# Self-Test: Nanobody Mutants Against Acyl Carrier Protein

The target is an acyl carrier protein from a Rhodospirillaceae bacterium, and the binder is a nanobody.

Target sequence: MATGTDHQPSPDTFAALYEVIGGFNKTGTVLTPGTRFSEDLNFDSLVVMEFVAEVEDRFDISVPLNLLPDIATIADFAVALEKIVAEDRR

Starting nanobody, the first template: DVQLQASGGGSVQAGGSLRLSCVASQNILNNNKVGWYRQVPGSQRERVALIAGEIAIYAGSVEGRFTISRDNAKNSIYLQMNNLKPEDSAVYYCRARSNRSYWGQGTQVTVSS

The two are predicted to dock like this:
Amino acid sequence: MATGTDHQPSPDTFAALYEVIGGFNKTGTVLTPGTRFSEDLNFDSLVVMEFVAEVEDRFDISVPLNLLPDIATIADFAVALEKIVAEDRR
Amino acid sequence: DVQLQASGGGSVQAGGSLRLSCVASQNILNNNKVGWYRQVPGSQRERVALIAGEIAIYAGSVEGRFTISRDNAKNSIYLQMNNLKPEDSAVYYCRARSNRSYWGQGTQVTVSS
């Protein structure tokens, strides 16, 4: 059965996320799928909420607050974002 | 169905204050993201202020001048707008967001020089 490959976020999703994160990335940290919001970007809870609000407005979606504890890296957020977008289009 | 009713807009001189109110028909504001957006004709709606959990965030252009608050007992959110500028003139919409969005009908704010 073909599974697992459905969890790979597209390059377009990463590009869009990198653009949004760029507005919060004052020090110029290199962004990769494995970059961690807290440990690598030093986002605190306020900055995370601002980032999420910007994503929600740009993608016209709602990111449930209960997903945030499970998201550590840009790749984690990209997976969640694609799932939310797919549900909205249904 | 859930309804949001925005009010409190009006005309005011630059430097003045207004307080916007938004009342929900159901108890949906206490556990949701709630906020105020504004739109100038010909432009996209922009986020002005948002409460998510216990954190309030503001657009940079209004920080220090606007304050969002929530009164769960009255199913209401408010936007206190101080030191208003002509650039603040817009239709203001309240929004409550969970797994979907609910929008108010808007209230006009006009700030004259």

Every structure and every outcome here is computed: the verdicts come from predicted interfaces, not from measured affinities.

## 1. Mutant L29F/E54D/N99D

Problem: Counting residues sequentially along the nanobody, Leu29 lies in CDR1, Glu54 in CDR2 and Asn99 in CDR3. What happens when they become Phe, Asp and Asp together?

Solution: L29F/E54D/N99D leaves predicted affinity about where it was, so the template stays unchanged. Leu29 and Glu54 have no steady contact with the target, and neither do Phe29 and Asp54. Asn99 only grazes the target's Ser62, and Asp99 gives up even that. Side chains this far from the target probably have little to offer or to lose.

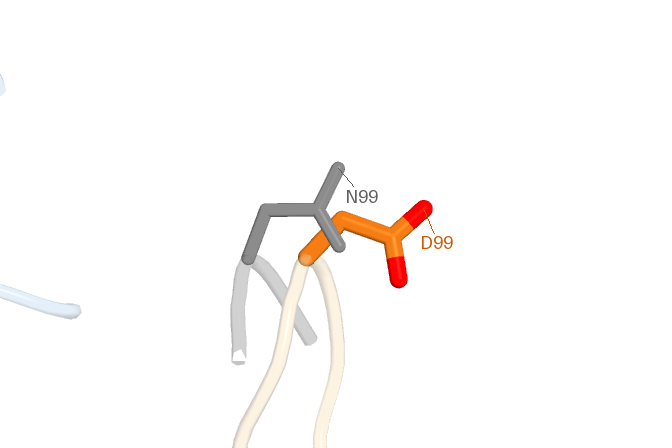
Close-up of N99D, with the old side chain in gray and the new one in orange, the old binder laid onto the new pose; no target residue, which would be blue, is close enough to be drawn. In every panel, a dashed line is a polar contact in that particular model; a bond that most other predictions lack is treated as absent in the text.

## 2. Mutant I55L

Problem: Ile55 sits in CDR2. Does its isomer Leu do the same job?

Solution: I55L ranks level with the template, which is kept. Ile55 rests against the target's Ser45 and Leu46, whereas Leu55 shifts to the target's Met49. Elsewhere, the side chain of the binder's Arg47 gains a hydrogen bond to the backbone of target Ala53. Both residues are greasy and of equal size, which probably explains why one set of contacts substitutes for the other.

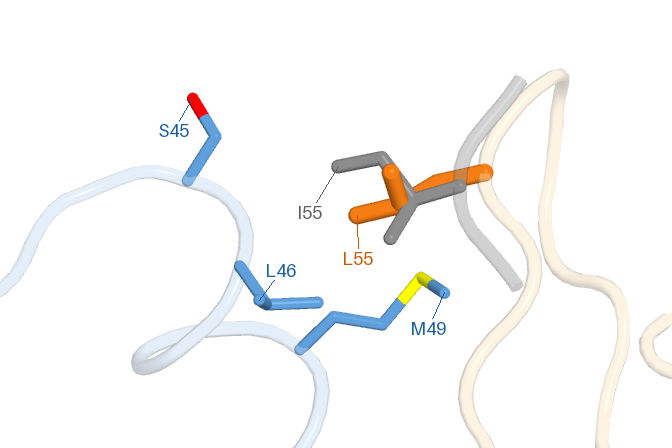
Close-up of I55L with target residues Ser45, Leu46 and Met49.

## 3. Mutant G53L

Problem: Gly53, also in CDR2, has no side chain. What does a Leu bring here?

Solution: With G53L, computed binding barely moves, and the template remains as it is. Gly53 just brushes the target's Leu65, while Leu53 settles firmly against it, greasy side chain to greasy side chain. Other contacts appear too: Arg47 and Arg97 of the binder hydrogen-bond to the backbones of target Ala53 and Glu56, and the binder's Ile57 reaches target Leu46. The contacts do not explain why these additions bring no predicted gain.

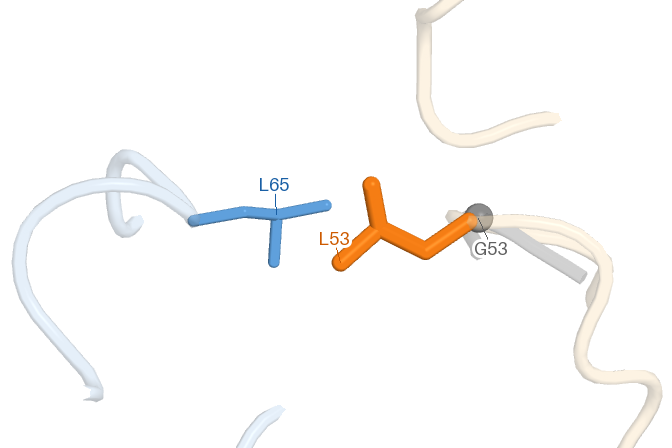
Close-up of G53L with target residue Leu65.

## 4. Mutant S98R

Problem: Ser98 is in CDR3. How does the design fare when this small residue becomes a long, positively charged Arg?

Solution: The S98R mutant is predicted to bind about as well as the template, so the mutation is not carried forward. The backbone of Ser98 hydrogen-bonds to the target's Ser62; Arg98 loses that bond and merely skims the same residue. Next door, Arg97 trades its salt bridge with target Glu56 for a hydrogen bond to that residue's backbone. The new positive charge finds no acidic partner in the model, which may be why it adds nothing.

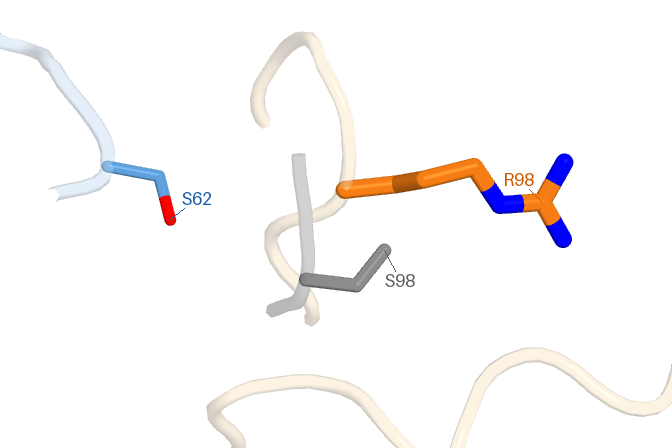
Close-up of S98R with target residue Ser62.

## 5. Mutant R97L

Problem: Arg97, in CDR3, is charged. What follows when it becomes the greasy, uncharged Leu?

Solution: R97L is predicted to strengthen binding by a large margin, and it becomes part of the template. Arg97 lies against the target's Glu56 and Ser62 and forms salt bridges with target Glu56 and Asp57. Leu97 keeps the packing but not the salt bridges. Meanwhile the binder's Arg95 gains hydrogen bonds to the backbones of target Glu56 and Ile61, and its Arg100 gains one to the backbone of target Asp88; Lys33 no longer packs against target Glu56. A plausible reading is that a greasy side chain suits this packed spot, while Arg95 still supplies positive charge to Asp57.

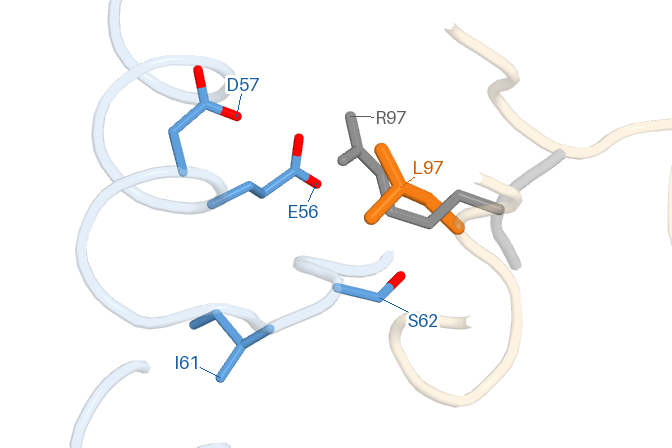
Close-up of R97L with target residues Glu56, Asp57, Ile61 and Ser62.

## 6. Mutant V34A/S98G/N99D

Problem: The template now carries Leu97. Val34 in CDR1 becomes Ala, while in CDR3 Ser98 becomes Gly and Asn99 becomes Asp. How does the triple mutant compare?

Solution: V34A/S98G/N99D ranks higher than the template, a clear improvement, and all three mutations are carried forward. Position 34 has no steady target contact before or after. Gly98 preserves the backbone hydrogen bond to the target's Ser62, as expected of a bond that needs no side chain. Asn99 brushes Ser62, and Asp99 does not. These contacts do not account for the gain, and because the mutations arrive together, none can be singled out for credit.

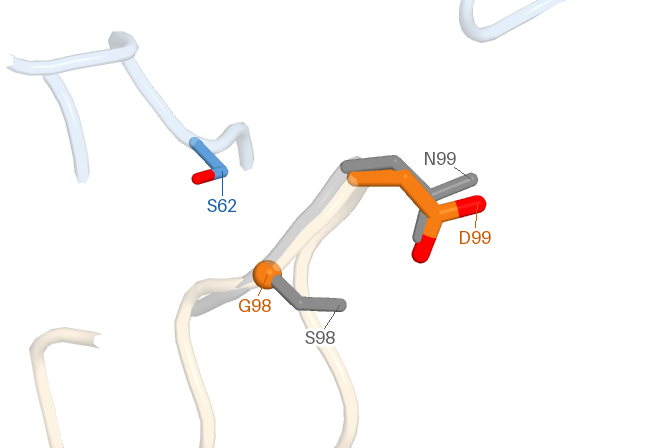
Close-up of S98G and N99D with target residue Ser62.

## 7. Mutant I55K/L97N/G98A

Problem: In the updated template, CDR2 residue Ile55 becomes Lys, and the CDR3 neighbors Leu97 and Gly98 become Asn and Ala. What does this do?

Solution: I55K/L97N/G98A is predicted to weaken binding severely, and the template stands. Lys55 still packs against the target's Met49, as Ile55 does, and adds a hydrogen bond to target Ser45. Asn97 keeps the backbone hydrogen bond to target Ser62 and the packing there, but replaces its packing on target Glu56 with a hydrogen bond. Ala98 retains the backbone bond to Ser62. Losing greasy surface at position 97 may contribute, though the three mutations cannot be separated.

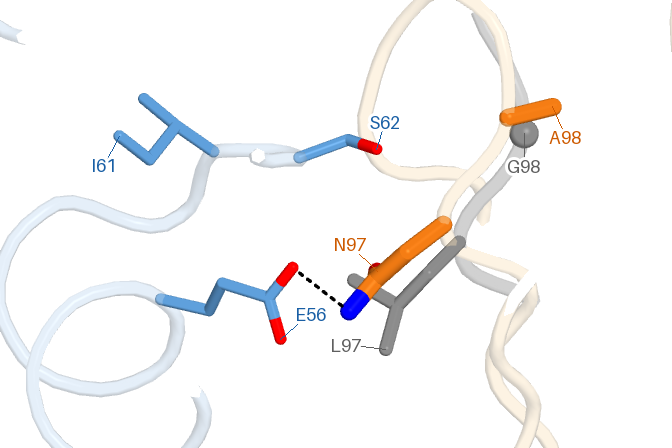
Close-up of L97N and G98A with target residues Glu56, Ile61 and Ser62.

## 8. Mutant G98T

Problem: Gly98 of CDR3 becomes Thr, a branched, polar residue, with nothing else altered. Is predicted affinity affected?

Solution: Predicted affinity is lower for G98T, so Gly98 stays in the template. Thr98 itself keeps the backbone hydrogen bond to the target's Ser62, but the neighboring Leu97 loses its own. That loss probably matters. Bulk alone is not a safe explanation, since the larger Arg made no difference here in the earlier template with Arg97.

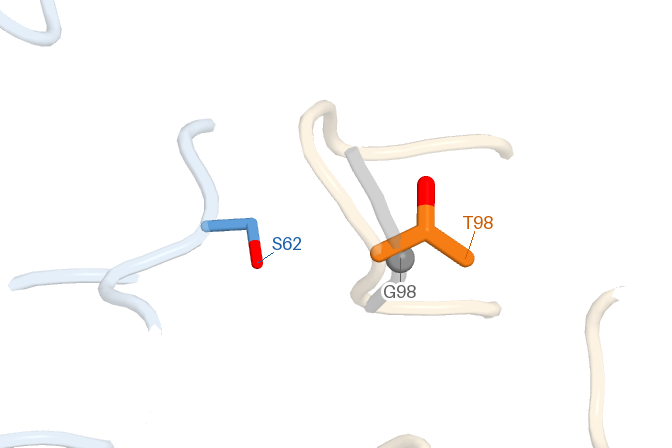
Close-up of G98T with target residue Ser62.

## 9. Mutant R100N

Problem: Arg100, in CDR3, carries a positive charge. What if a shorter, neutral Asn takes its place?

Solution: R100N is predicted to diminish binding greatly, and the template keeps its Arg. Arg100 makes only light contact with the target's Ser62, Glu87 and Asp88. Asn100 actually forms a hydrogen bond with Asp88, yet the mutant falls far behind. The likely cost is the positive charge near two acidic residues, which one hydrogen bond does not seem to repay.

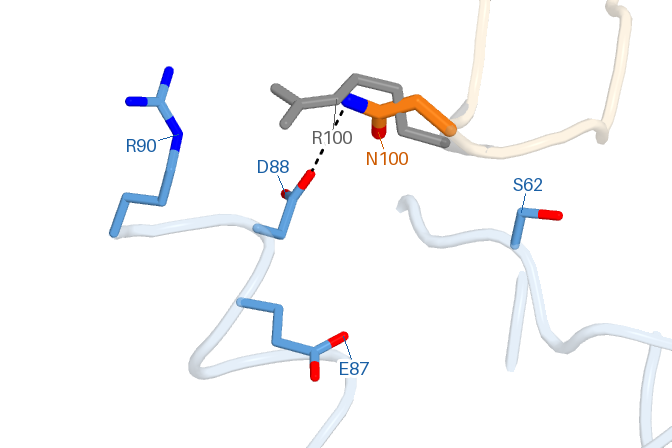
Close-up of R100N with target residues Ser62, Glu87, Asp88 and Arg90.

## 10. Mutant I55F

Problem: Ile55 in CDR2 becomes Phe, which is larger and aromatic. Where does the mutant rank?

Solution: Computed binding is essentially the same with I55F, and Ile55 is retained. Ile55 sits against the target's Met49; Phe55 covers that residue and also target Ser45 and Leu46. The wider contact brings no predicted benefit, perhaps because any greasy side chain already meets the need here.

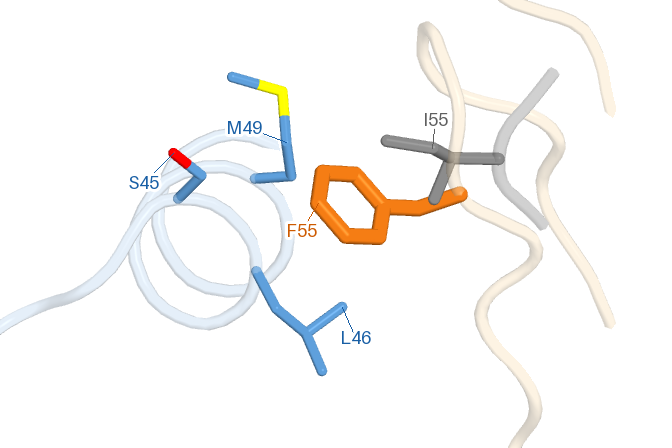
Close-up of I55F with target residues Ser45, Leu46 and Met49.

## 11. Mutant R100Y

Problem: Arg100 of CDR3 now becomes Tyr, a large aromatic residue without a charge. Can it stand in for Arg?

Solution: The R100Y mutant ranks lower than the template, which is kept. Where Arg100 lightly touches the target's Ser62, Glu87 and Asp88, Tyr100 packs firmly against Asp88 alone. Firmer packing does not rescue the design. As with Asn, the missing positive charge beside acidic residues is the probable reason.

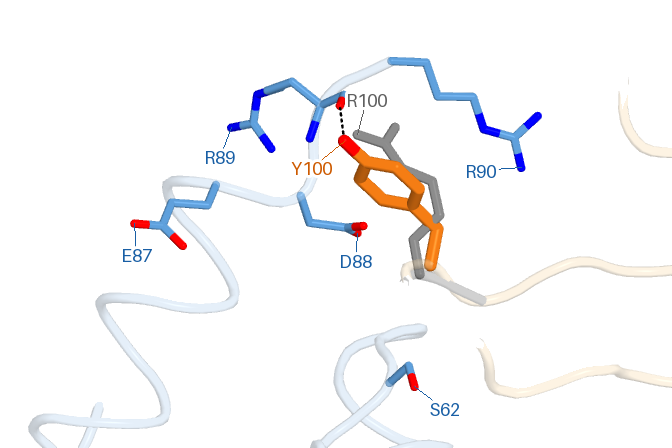
Close-up of R100Y with target residues Ser62, Glu87, Asp88, Arg89 and Arg90.

## 12. Mutant R95T

Problem: Arg95 lies at the start of the CDR3 contacts. What changes when it becomes the short, uncharged Thr?

Solution: R95T causes a large drop in predicted affinity, and the template is unchanged. Arg95 forms salt bridges with the target's Asp57 and Asp60 and hydrogen-bonds to the backbones of target Glu56 and Ile61. Thr95 has no steady contact at all. Leu97 also loses its packing on Glu56 and its backbone bond to Ser62, and the binder's Ser101 loses its hydrogen bond to Asp60; Ile55 merely gains packing on target Ser45. Thr is likely too short, and lacks the charge, to replace Arg between two aspartates.

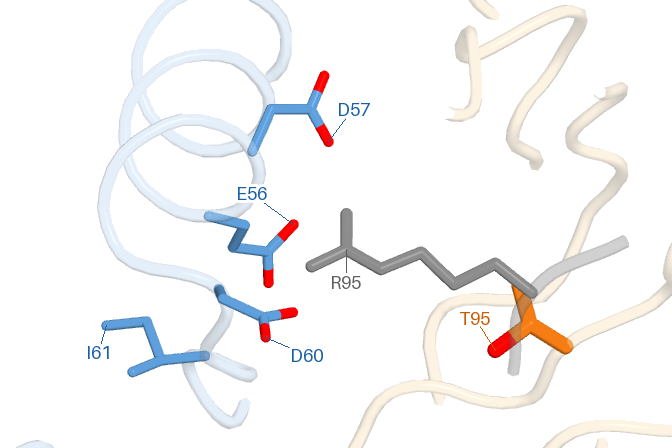
Close-up of R95T with target residues Glu56, Asp57, Asp60 and Ile61.

## 13. Mutant K33I/I55L/G98T

Problem: Lys33 in CDR1 becomes Ile, Ile55 in CDR2 becomes Leu, and Gly98 in CDR3 becomes Thr. What is the combined effect?

Solution: K33I/I55L/G98T ranks far lower, so none of it is carried forward. In the template, Lys33 has a salt bridge with the target's Glu56, a hydrogen bond to the backbone of target Val63 and packing on target Leu65. Ile55 packs on target Met49, and the backbone of Gly98 bonds to target Ser62. The mutant's placement on the target is too uncertain for its contacts to be read. Removing the Lys charge could well hurt, but this combination cannot prove it.

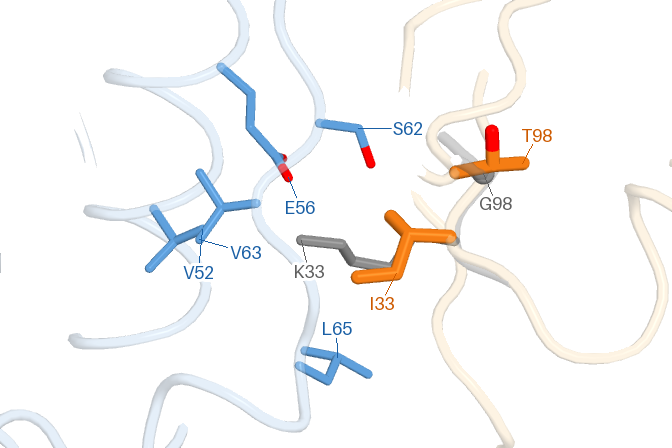
Close-up of K33I and G98T, the mutant laid onto the earlier design's pose, with target residues Val52, Glu56, Ser62, Val63 and Leu65.

## 14. Mutant I55L, in the current template

Problem: I55L returns by itself, now alongside Leu97 and Gly98. Does the new background alter its effect?

Solution: I55L again makes no real difference to predicted binding, and Ile55 stays. Both Ile55 and Leu55 pack on the target's Met49. Similar size and greasiness probably make the two interchangeable.

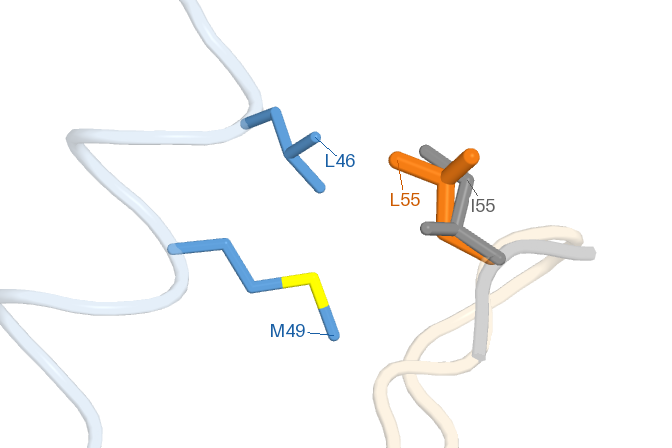
Close-up of I55L in the current template with target residues Leu46 and Met49.

## 15. Mutant S101Q

Problem: Ser101, late in CDR3, becomes Gln, which is longer but still polar and uncharged. What is the result?

Solution: S101Q is predicted to bind about as strongly as the template, which keeps Ser101. Ser101 hydrogen-bonds to the target's Asp60 and packs on target Ile61. Gln101 does both and adds a bond to Asp60's backbone. Against that, Leu97 loses its backbone bond to target Ser62, and the binder's Trp103 loses its hydrogen bond to Asp60. Gains and losses may roughly cancel.

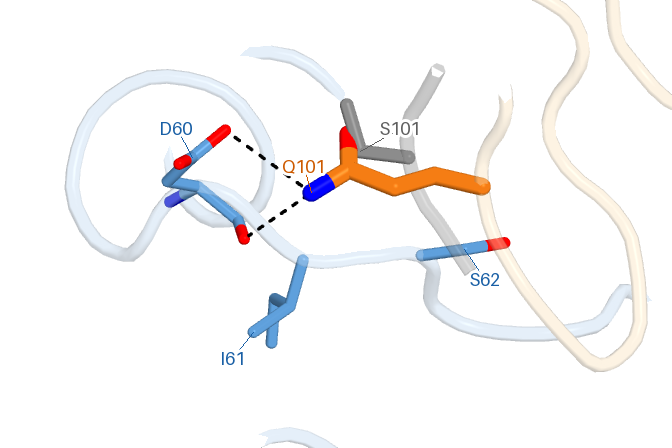
Close-up of S101Q with target residues Asp60, Ile61 and Ser62.

## 16. Mutant K33S

Problem: Lys33 of CDR1 becomes Ser, a small neutral residue, as the only mutation. How does the design respond?

Solution: With K33S, computed binding goes down sharply, and Lys33 remains in the template. The salt bridge with the target's Glu56 and the hydrogen bond to Val63's backbone both vanish, leaving Ser33 with a faint touch on target Leu65. The short, uncharged side chain probably cannot replace what Lys provides beside an acidic residue.

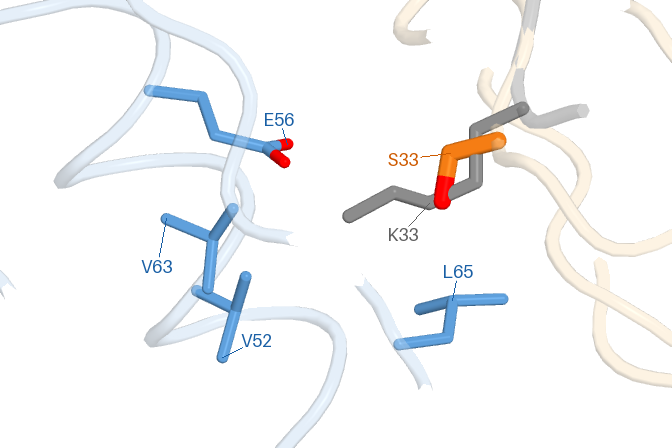
Close-up of K33S with target residues Val52, Glu56, Val63 and Leu65.

## 17. Mutant I57A

Problem: Ile57 in CDR2 is trimmed to Ala. Does the smaller side chain suffice?

Solution: I57A is predicted to weaken binding, and the template keeps Ile57. Ile57 packs on the target's Met49 and Glu50, while Ala57 hardly reaches either. The lost greasy surface is the likely cause.

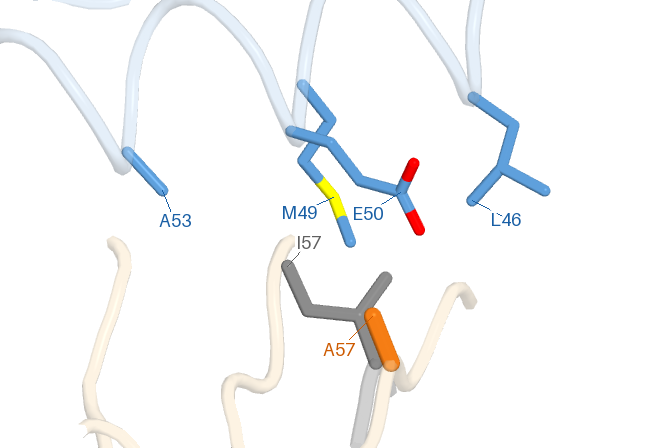
Close-up of I57A with target residues Leu46, Met49, Glu50 and Ala53.

## The best design and what this target wants

The overall best is the mutant from section 6, which carries R97L/V34A/S98G/N99D relative to the start. It ranks far higher than the starting nanobody, though its predicted interface is only moderately confident.

Final sequence: DVQLQASGGGSVQAGGSLRLSCVASQNILNNNKAGWYRQVPGSQRERVALIAGEIAIYAGSVEGRFTISRDNAKNSIYLQMNNLKPEDSAVYYCRALGDRSYWGQGTQVTVSS

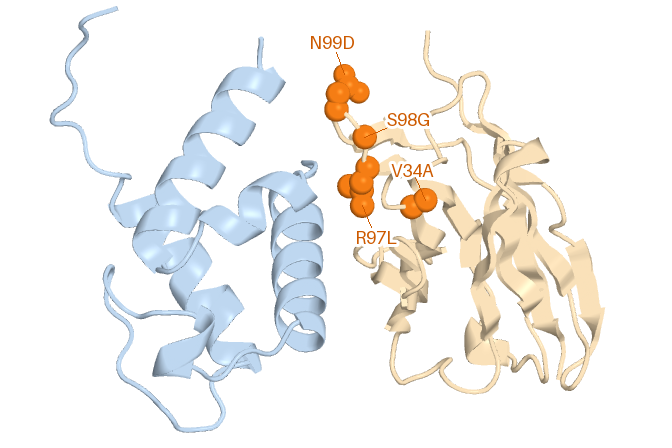
The whole final complex, with the target in pale blue, the binder in pale orange and the side chains that differ from the start as orange spheres.

The predictions favor a binder that meets this acidic surface with well-placed positive charge. Lys33 serves target Glu56, Arg95 serves Asp57 and Asp60, and Arg100 lies near Glu87 and Asp88; every neutral replacement tried alone at these positions ranks lower. Arg47, which pairs with target Glu54 and Asp57, looks similar but is never tested. Charge is not welcome everywhere, however: at position 97, Leu is strongly preferred to Arg.

Greasy side chains suit CDR2. Position 57 favors Ile over Ala, while position 55 accepts Ile, Leu or Phe about equally; Lys there appears only in a failing combination. Position 98 favors Gly over Thr in the final background, but the benefit of Gly over Ser is unproven because S98G arrives with other mutations. Position 101 tolerates Ser or Gln.

What to avoid, on these predictions, is neutralizing Lys33, Arg95 or Arg100, or trimming Ile57. Nor does an added contact guarantee a better rank: G53L, I55F and R100N all gain one without improving.